# Fitting a nanobody to an aconitase subunit

The surface this nanobody covers is built mostly from helices, with strands along one side. It is largely hydrophobic, with valines, leucines and aromatic rings surrounding a glutamine. It belongs to a predicted aconitase subunit 2 from Betaproteobacteria, and the sequence may represent just one domain.

Target: MSKVVNVKRAWGPTVEGEVLVMREGFSPRYDLDRVTGIISRIGHSVEGHSVKNRVLVIPTSKGGVAGGWAFFDLLHKGIAPLALVFGKLNPVMVQGAVLANMPITEGWDENILDLLQTGDRVTIDPANKRILV

Starting nanobody: EVQLVESGGGLVQPGGSLRLSCAASGRTSILDSVGWFRQAPGQEREFVALILLDDGDTDYSDSAKGRFTISRDNAKNTVYLQMNSLKPEDTGVYFCAAVSISEELKAYWGQGTQVTVSS

The two are predicted to dock like this:
Amino acid sequence: MSKVVNVKRAWGPTVEGEVLVMREGFSPRYDLDRVTGIISRIGHSVEGHSVKNRVLVIPTSKGGVAGGWAFFDLLHKGIAPLALVFGKLNPVMVQGAVLANMPITEGWDENILDLLQTGDRVTIDPANKRILV
Amino acid sequence: EVQLVESGGGLVQPGGSLRLSCAASGRTSILDSVGWFRQAPGQEREFVALILLDDGDTDYSDSAKGRFTISRDNAKNTVYLQMNSLKPEDTGVYFCAAVSISEELKAYWGQGTQVTVSS
């Protein structure tokens, strides 16, 4: 029986996939090799994992305007994440993802970092503002 | 609802310049950013430039940096792309796009304006 986690805001289509659970902030400009799609920041909680077709669980985002289009660029390169699940959303960070119609959620009524480990499968259901874990 | 209308495209020789305009109407106060994107035939749409409407901070793709400048006139709800030193590889349809994140998590796209760089 799947558990439902409600989210405050959501955008994009319904998707299902494996999660990458980040324990710290994420910057697609500085933490990611944008040629390979591999998390390249030494010491990052998911260092060495590919973001391609994964549901990224990001407690917070970091970085400025320079990272704002990065998710759109990843789509152009064929290495984009499947969806972005934020604890707290940084509007500057997600502009490219919204432009790419990449599924996004913000806020959760239960701390999904306690419910999920990297590799778990989830369904992101933006129309109903929920995540099925 | 927000509508975006691009203008200023056309045919220009290599080395020439064009200024594109993106006029926004409707609920423009909800917008957080405006950007320019382009699409060549048979290619996917690619990022060119972005401006944040709050503080005016900007970013550019590698291909645009040093040649293109994004700017805005808030009184006219218009964002511009000044394109200098144009090359044949800049040919394509240029789209403006706007994003509302604080209010909606929604994107708005214009219809596009054709830029052709050819001798």

Nothing here has been made or tested in a lab, so every structure and every effect on binding is a prediction. Residues are numbered sequentially along each chain, without an antibody numbering scheme. Each mutant is built on the current lead, the best design so far, and compared with it.

## The side of CDR3 and the edge of CDR2

The mutation L105I falls in CDR3, where the binder's Leu105 lies against target strand residues Arg9, Ala10 and Trp11. Suppose we claim that this mutant binds better than the starting design. Agree or disagree?

Result: Agree. It is predicted to bind better and becomes the current lead. Ile105 keeps Trp11 and trades Arg9 and Ala10 for the target's Val98, while the binder's Ala97 gains contact with target Leu99. Branching closer to the backbone may suit the hydrophobic space between strand and helix.

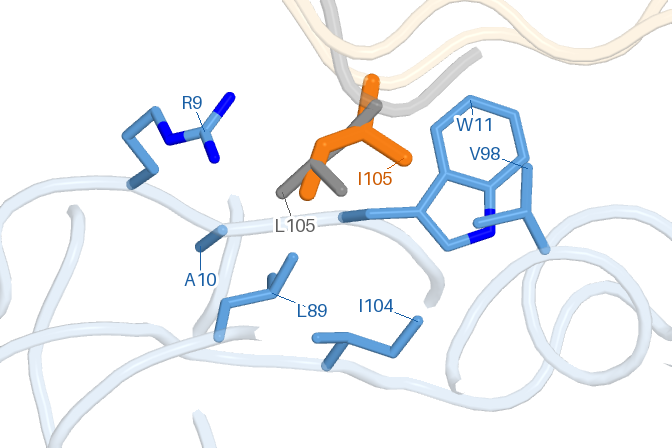
L105I near target Arg9, Ala10, Trp11 and Val98, with the old side chain in gray, the new one in orange and target residues in blue. Each close-up shows one of several predicted models, with close polar atoms joined by dashes; only those that persist from model to model count as bonds in the text.

Over in CDR2, the binder's Asp57 touches only the target's Val65. Is D57S bad news for binding?

Result: Neither good nor bad, the prediction says, so the lead stands. Serine reaches the same valine, which suggests that the negative charge adds little.

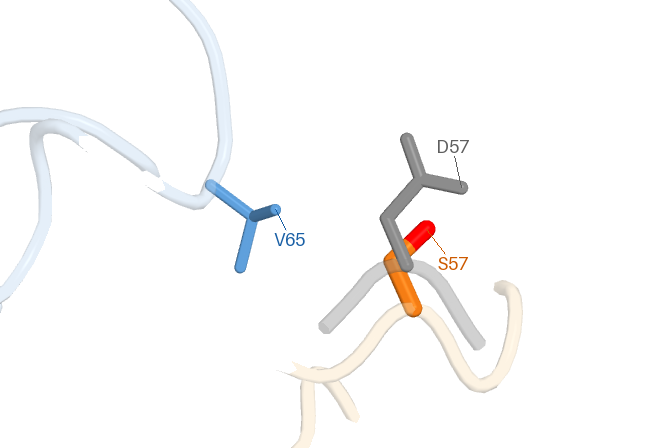
D57S beside target Val65.

D57E keeps that charge and lengthens the side chain that meets Val65. In which direction, if any, does binding move?

Result: The computed binding stays about level, and Asp57 remains. Glutamate also touches Val65, and its extra reach finds no new partner.

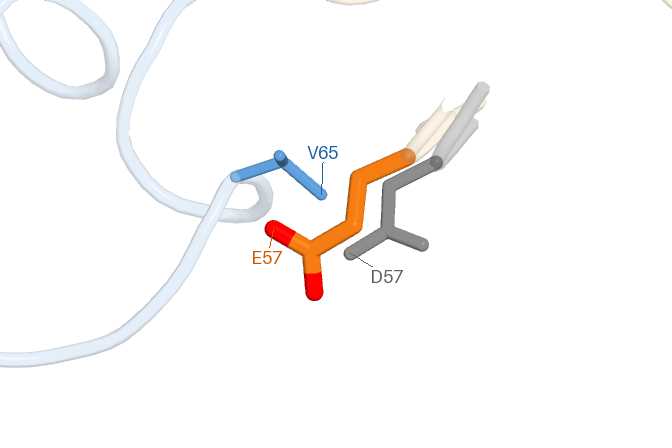
D57E next to target Val65.

Back in CDR3, the binder's Ala107 rests against the target's Val98 and Leu99. If we swap in A107G, does the binder hold on any differently?

Result: Yes, it is predicted to hold on better, and this mutant takes over as the current lead. Gly107 only grazes target Trp11, Val98 and Leu99, so the contacts do not explain the gain. Losing the methyl group, or gaining backbone freedom, might let the loop settle more comfortably.

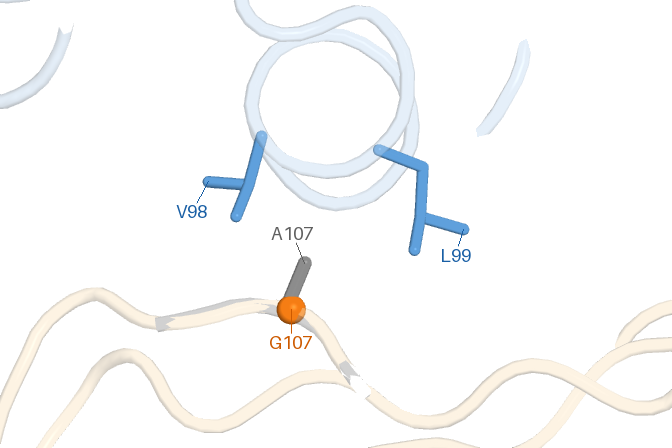
A107G with target Val98 and Leu99.

In the current lead, Ser102 of CDR3 makes only glancing contact with the target's Arg9. Does S102R hurt or help?

Result: Neither, in the model, and serine stays. Arg102 leans on target Pro91, but that contact may be too small to pay for restraining a long, flexible side chain.

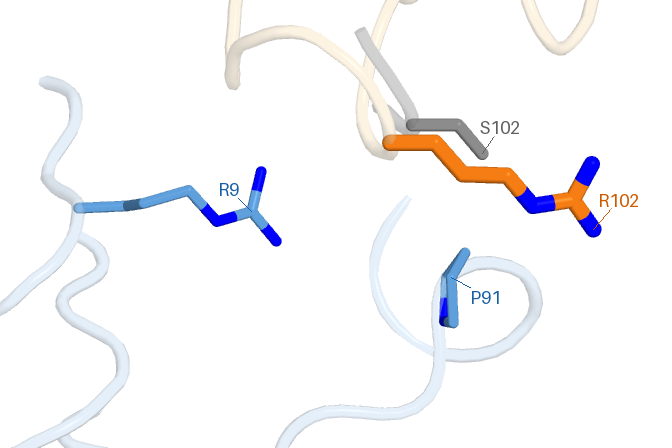
S102R near target Arg9 and Pro91.

The binder's Leu52, in CDR2, sits against target Val65 and Val92. The claim this time is that L52Y makes a better binder. Do you agree?

Result: Disagree; predicted binding is about equal, and the lead keeps leucine. Tyr52 touches target Val92 and Gln95, and both it and the binder's Asp59 hydrogen-bond to the backbone of target Gly68. However, binder positions 50, 52 and 59 all lose Val65, and Asp59 also loses Ala66. The polar gains plausibly just offset the lost packing.

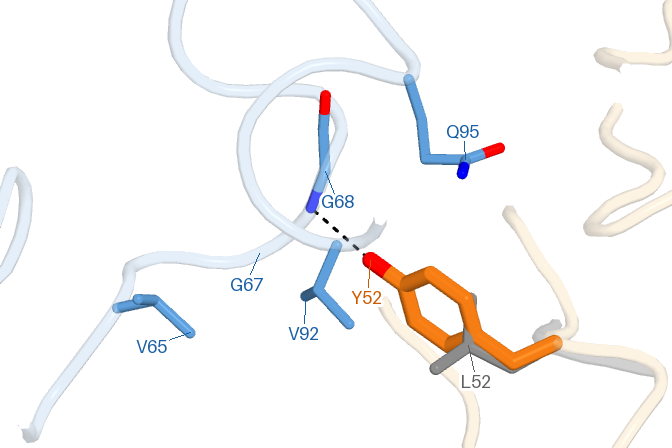
L52Y among target Val65, Gly68, Val92 and Gln95.

## CDR3 between strand and helix

S102L and I105W arrive together. In the current lead, Ser102 brushes target Arg9, while Ile105 contacts Arg9, Trp11 and Val98. Is this pair bad news for binding?

Result: Yes. Predicted binding is weaker, and the pair is dropped. Leu102 finds no stable partner. Trp105 spreads across target Trp11, Leu89, Val94, Val98 and Ile104, and the binder's Leu50 gains target Trp69, but the backbone hydrogen bond from binder Ile101 to Arg9 disappears. The large ring may push the loop away from the strand, although neither mutation can be blamed separately.

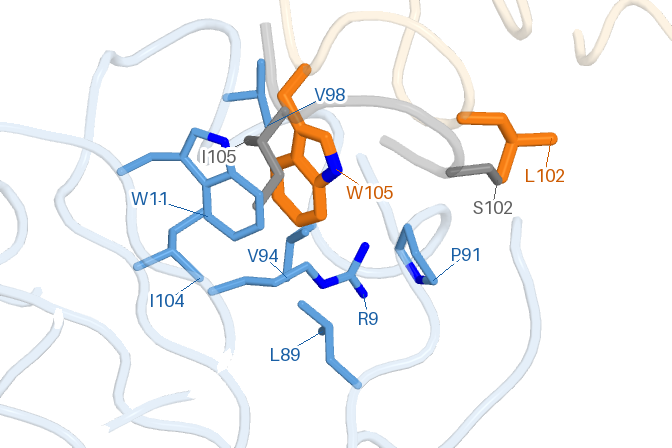
S102L and I105W with target Arg9, Trp11, Leu89, Val94, Val98 and Ile104.

The binder's Val99, in CDR3, nestles against Gln95, Val98 and Leu99 on a target helix. Which way, if at all, does V99F shift binding?

Result: Sharply downward in the prediction, so valine stays. Phe99 keeps Gln95 and Val98, loses Leu99, and reaches Pro91 and Val94. The binder's Ile101 gives up Val94 and leans on Arg9 and Leu89. The ring seems to intrude on its neighbor's space, disturbing a snug fit.

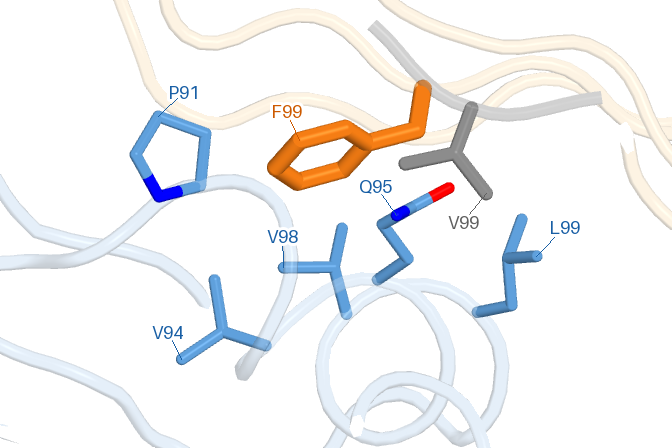
V99F against target Pro91, Val94, Gln95, Val98 and Leu99.

Next door, the binder's Ala98 has only a faint contact with target Leu99. With A98Y swapped in, does the grip change?

Result: Yes, the modelled grip weakens, and the lead is unchanged. Tyrosine gets no more out of Leu99, and the binder's Ile101 loses target Val94. The effect is probably indirect, with the added bulk altering the shape of CDR3.

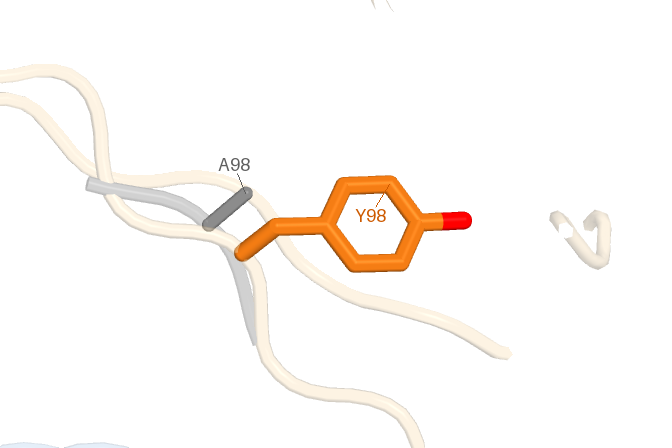
A98Y, with no target residue close enough to be drawn.

## CDR2 around Val65 and Trp69

L52I and D59L change two CDR2 positions at once. Leu52 contacts target Val65 and Val92, while Asp59 lies against Val65, Ala66 and Trp69 and hydrogen-bonds to that tryptophan. Does the pair hurt or help?

Result: It hurts predicted binding and is not kept. Ile52 retains only Val65. Leu59 keeps the same neighbors, but its side chain cannot form the hydrogen bond. Either loss could matter, and this mutant cannot separate them.

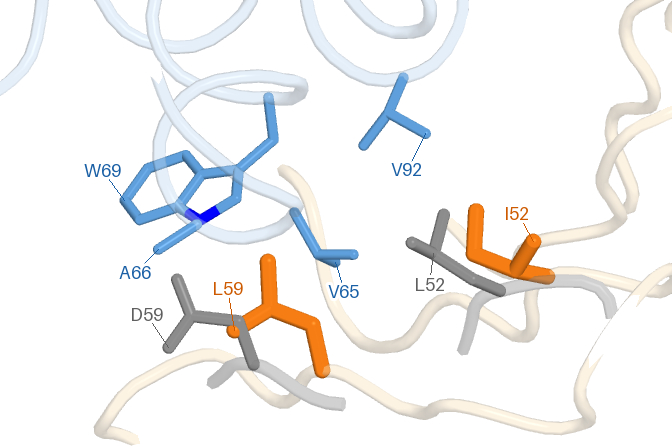
L52I and D59L with target Val65, Ala66, Trp69 and Val92.

D57E comes up again, now on a lead that includes Gly107, with Asp57 still touching target Val65. Would you agree with the claim that this mutant binds better?

Result: Disagree; the two are computed to be about equal, so aspartate stays. Glutamate once more meets only Val65, which offers its charge no partner.

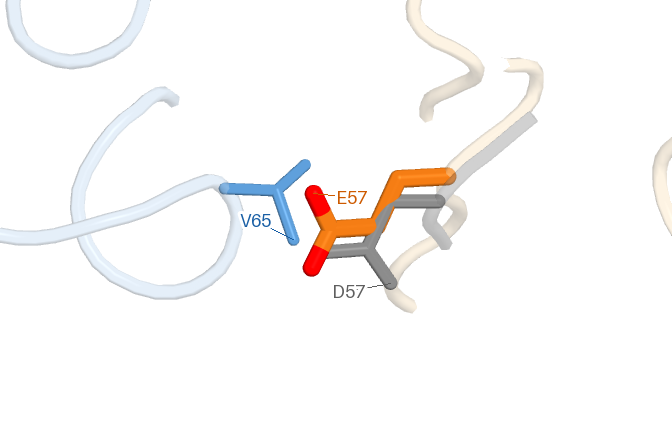
D57E alongside target Val65.

D59T replaces only Asp59, with its contacts to target Val65 and Ala66 and its hydrogen bond to Trp69. Is that bad news?

Result: No, the prediction is neither good nor bad, and the lead stays as it is. Thr59 keeps Val65 and Ala66 but lets go of Trp69, and the binder's Leu50 loses Val65. The hydrogen bond therefore looks dispensable, and its loss alone is unlikely to explain the L52I and D59L result.

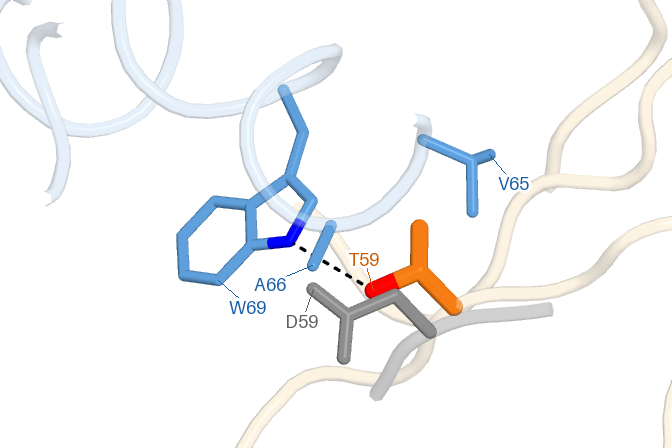
D59T near target Val65, Ala66 and Trp69.

## The Arg9 and Val65 sides of the site

I101T and K106R both fall in CDR3. Ile101 touches target Pro91 and Val94 and makes a backbone hydrogen bond to Arg9, while Lys106 lies against Trp11. In which direction, if any, do they move binding?

Result: Upward. Predicted binding improves, and both mutations enter the current lead. Thr101 keeps the Arg9 bond and moves its side-chain contact to Leu89, while Arg106 only skims Trp11 and Val98. Elsewhere in the binder, Glu103 gains a backbone hydrogen bond to Arg9, Asp32 gains a hydrogen bond to Gln95, Ile105 picks up Ala10, and Leu50 loses Val65. The loop may now sit better along the strand, but the credit belongs to the pair.

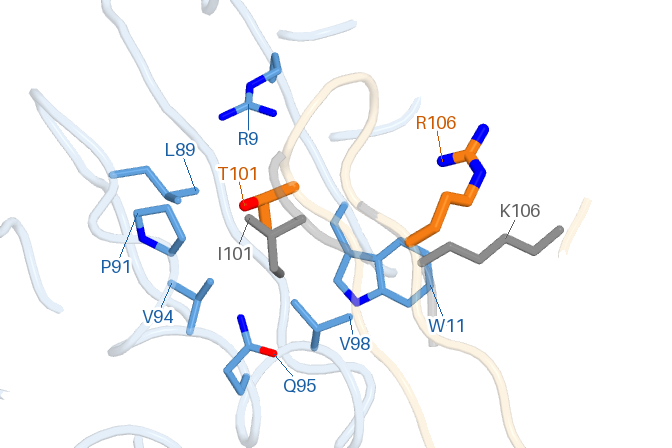
I101T and K106R with target Arg9, Trp11, Leu89, Pro91, Val94 and Val98.

On this lead, the binder's Asp57 still touches target Val65. If D57Q puts a longer, neutral side chain there, does the hold change?

Result: Not really; the expected hold is much as before, and the mutation is left out. Gln57 meets the same valine, again suggesting that charge matters little here.

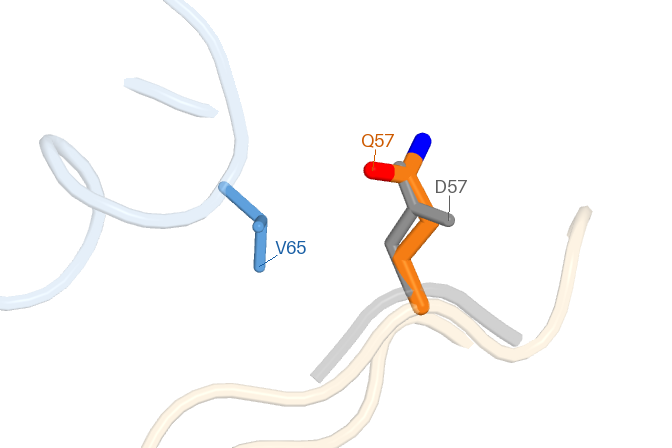
D57Q beside target Val65.

D57S shortens that same aspartate next to Val65, this time with the reworked CDR3 in place. Does it hurt or help?

Result: Neither, by the prediction, so Asp57 is retained. Serine keeps Val65, and the binder's Ile105 adds a contact with target Leu89 that brings no clear benefit.

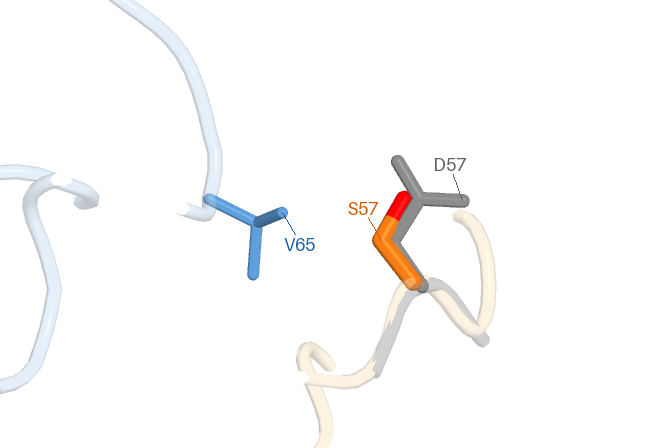
D57S next to target Val65.

## The whole interface

The best design overall carries I101T, L105I, K106R and A107G, all in CDR3. It is predicted to bind far better than the starting nanobody, and its interface is modelled with confidence.

Final nanobody: EVQLVESGGGLVQPGGSLRLSCAASGRTSILDSVGWFRQAPGQEREFVALILLDDGDTDYSDSAKGRFTISRDNAKNTVYLQMNSLKPEDTGVYFCAAVSTSEEIRGYWGQGTQVTVSS

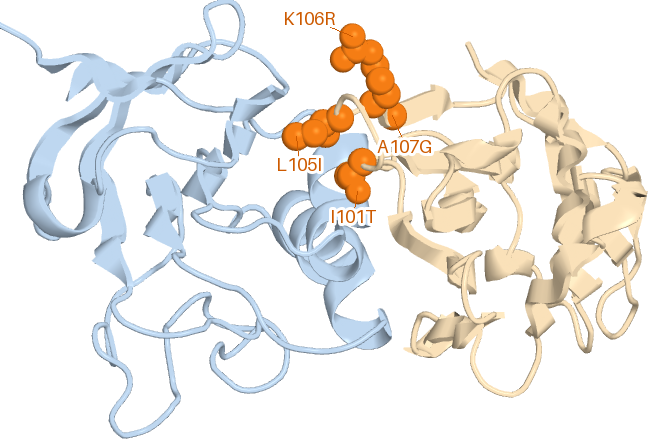
The final complex, with the target in pale blue, the binder in pale orange and the side chains that differ from the start as orange spheres.

## What this target wants

The predictions favor a compact CDR3 lying across both strand and helix. That means valine at binder position 99 against target Gln95, Val98 and Leu99, isoleucine at 105 beside Trp11 and Val98, alanine at 98 and glycine at 107. Thr101 and Arg106 are favored as a pair, in a loop whose backbone hydrogen-bonds to target Arg9 at positions 101 and 103.

Around that loop, the binder's Phe37 and Trp109 cover target Phe72 and Leu99, Phe47 meets Trp69, and Asp32 and Ser33 hydrogen-bond to Gln95. These aromatic and polar matches appear to carry much of the interface, though none of those binder residues was mutated.

CDR2 is more forgiving in the models. Position 52 accepts leucine or tyrosine, both of which reach target Val92. Position 59 accepts aspartate or threonine, and position 57 tolerates every polar side chain tried.

The predictions argue against aromatic bulk at binder positions 98 and 99, and against combining S102L with I105W or L52I with D59L. On this surface, a side chain that touches more of the target does not necessarily improve predicted binding, especially if it disturbs its neighbors.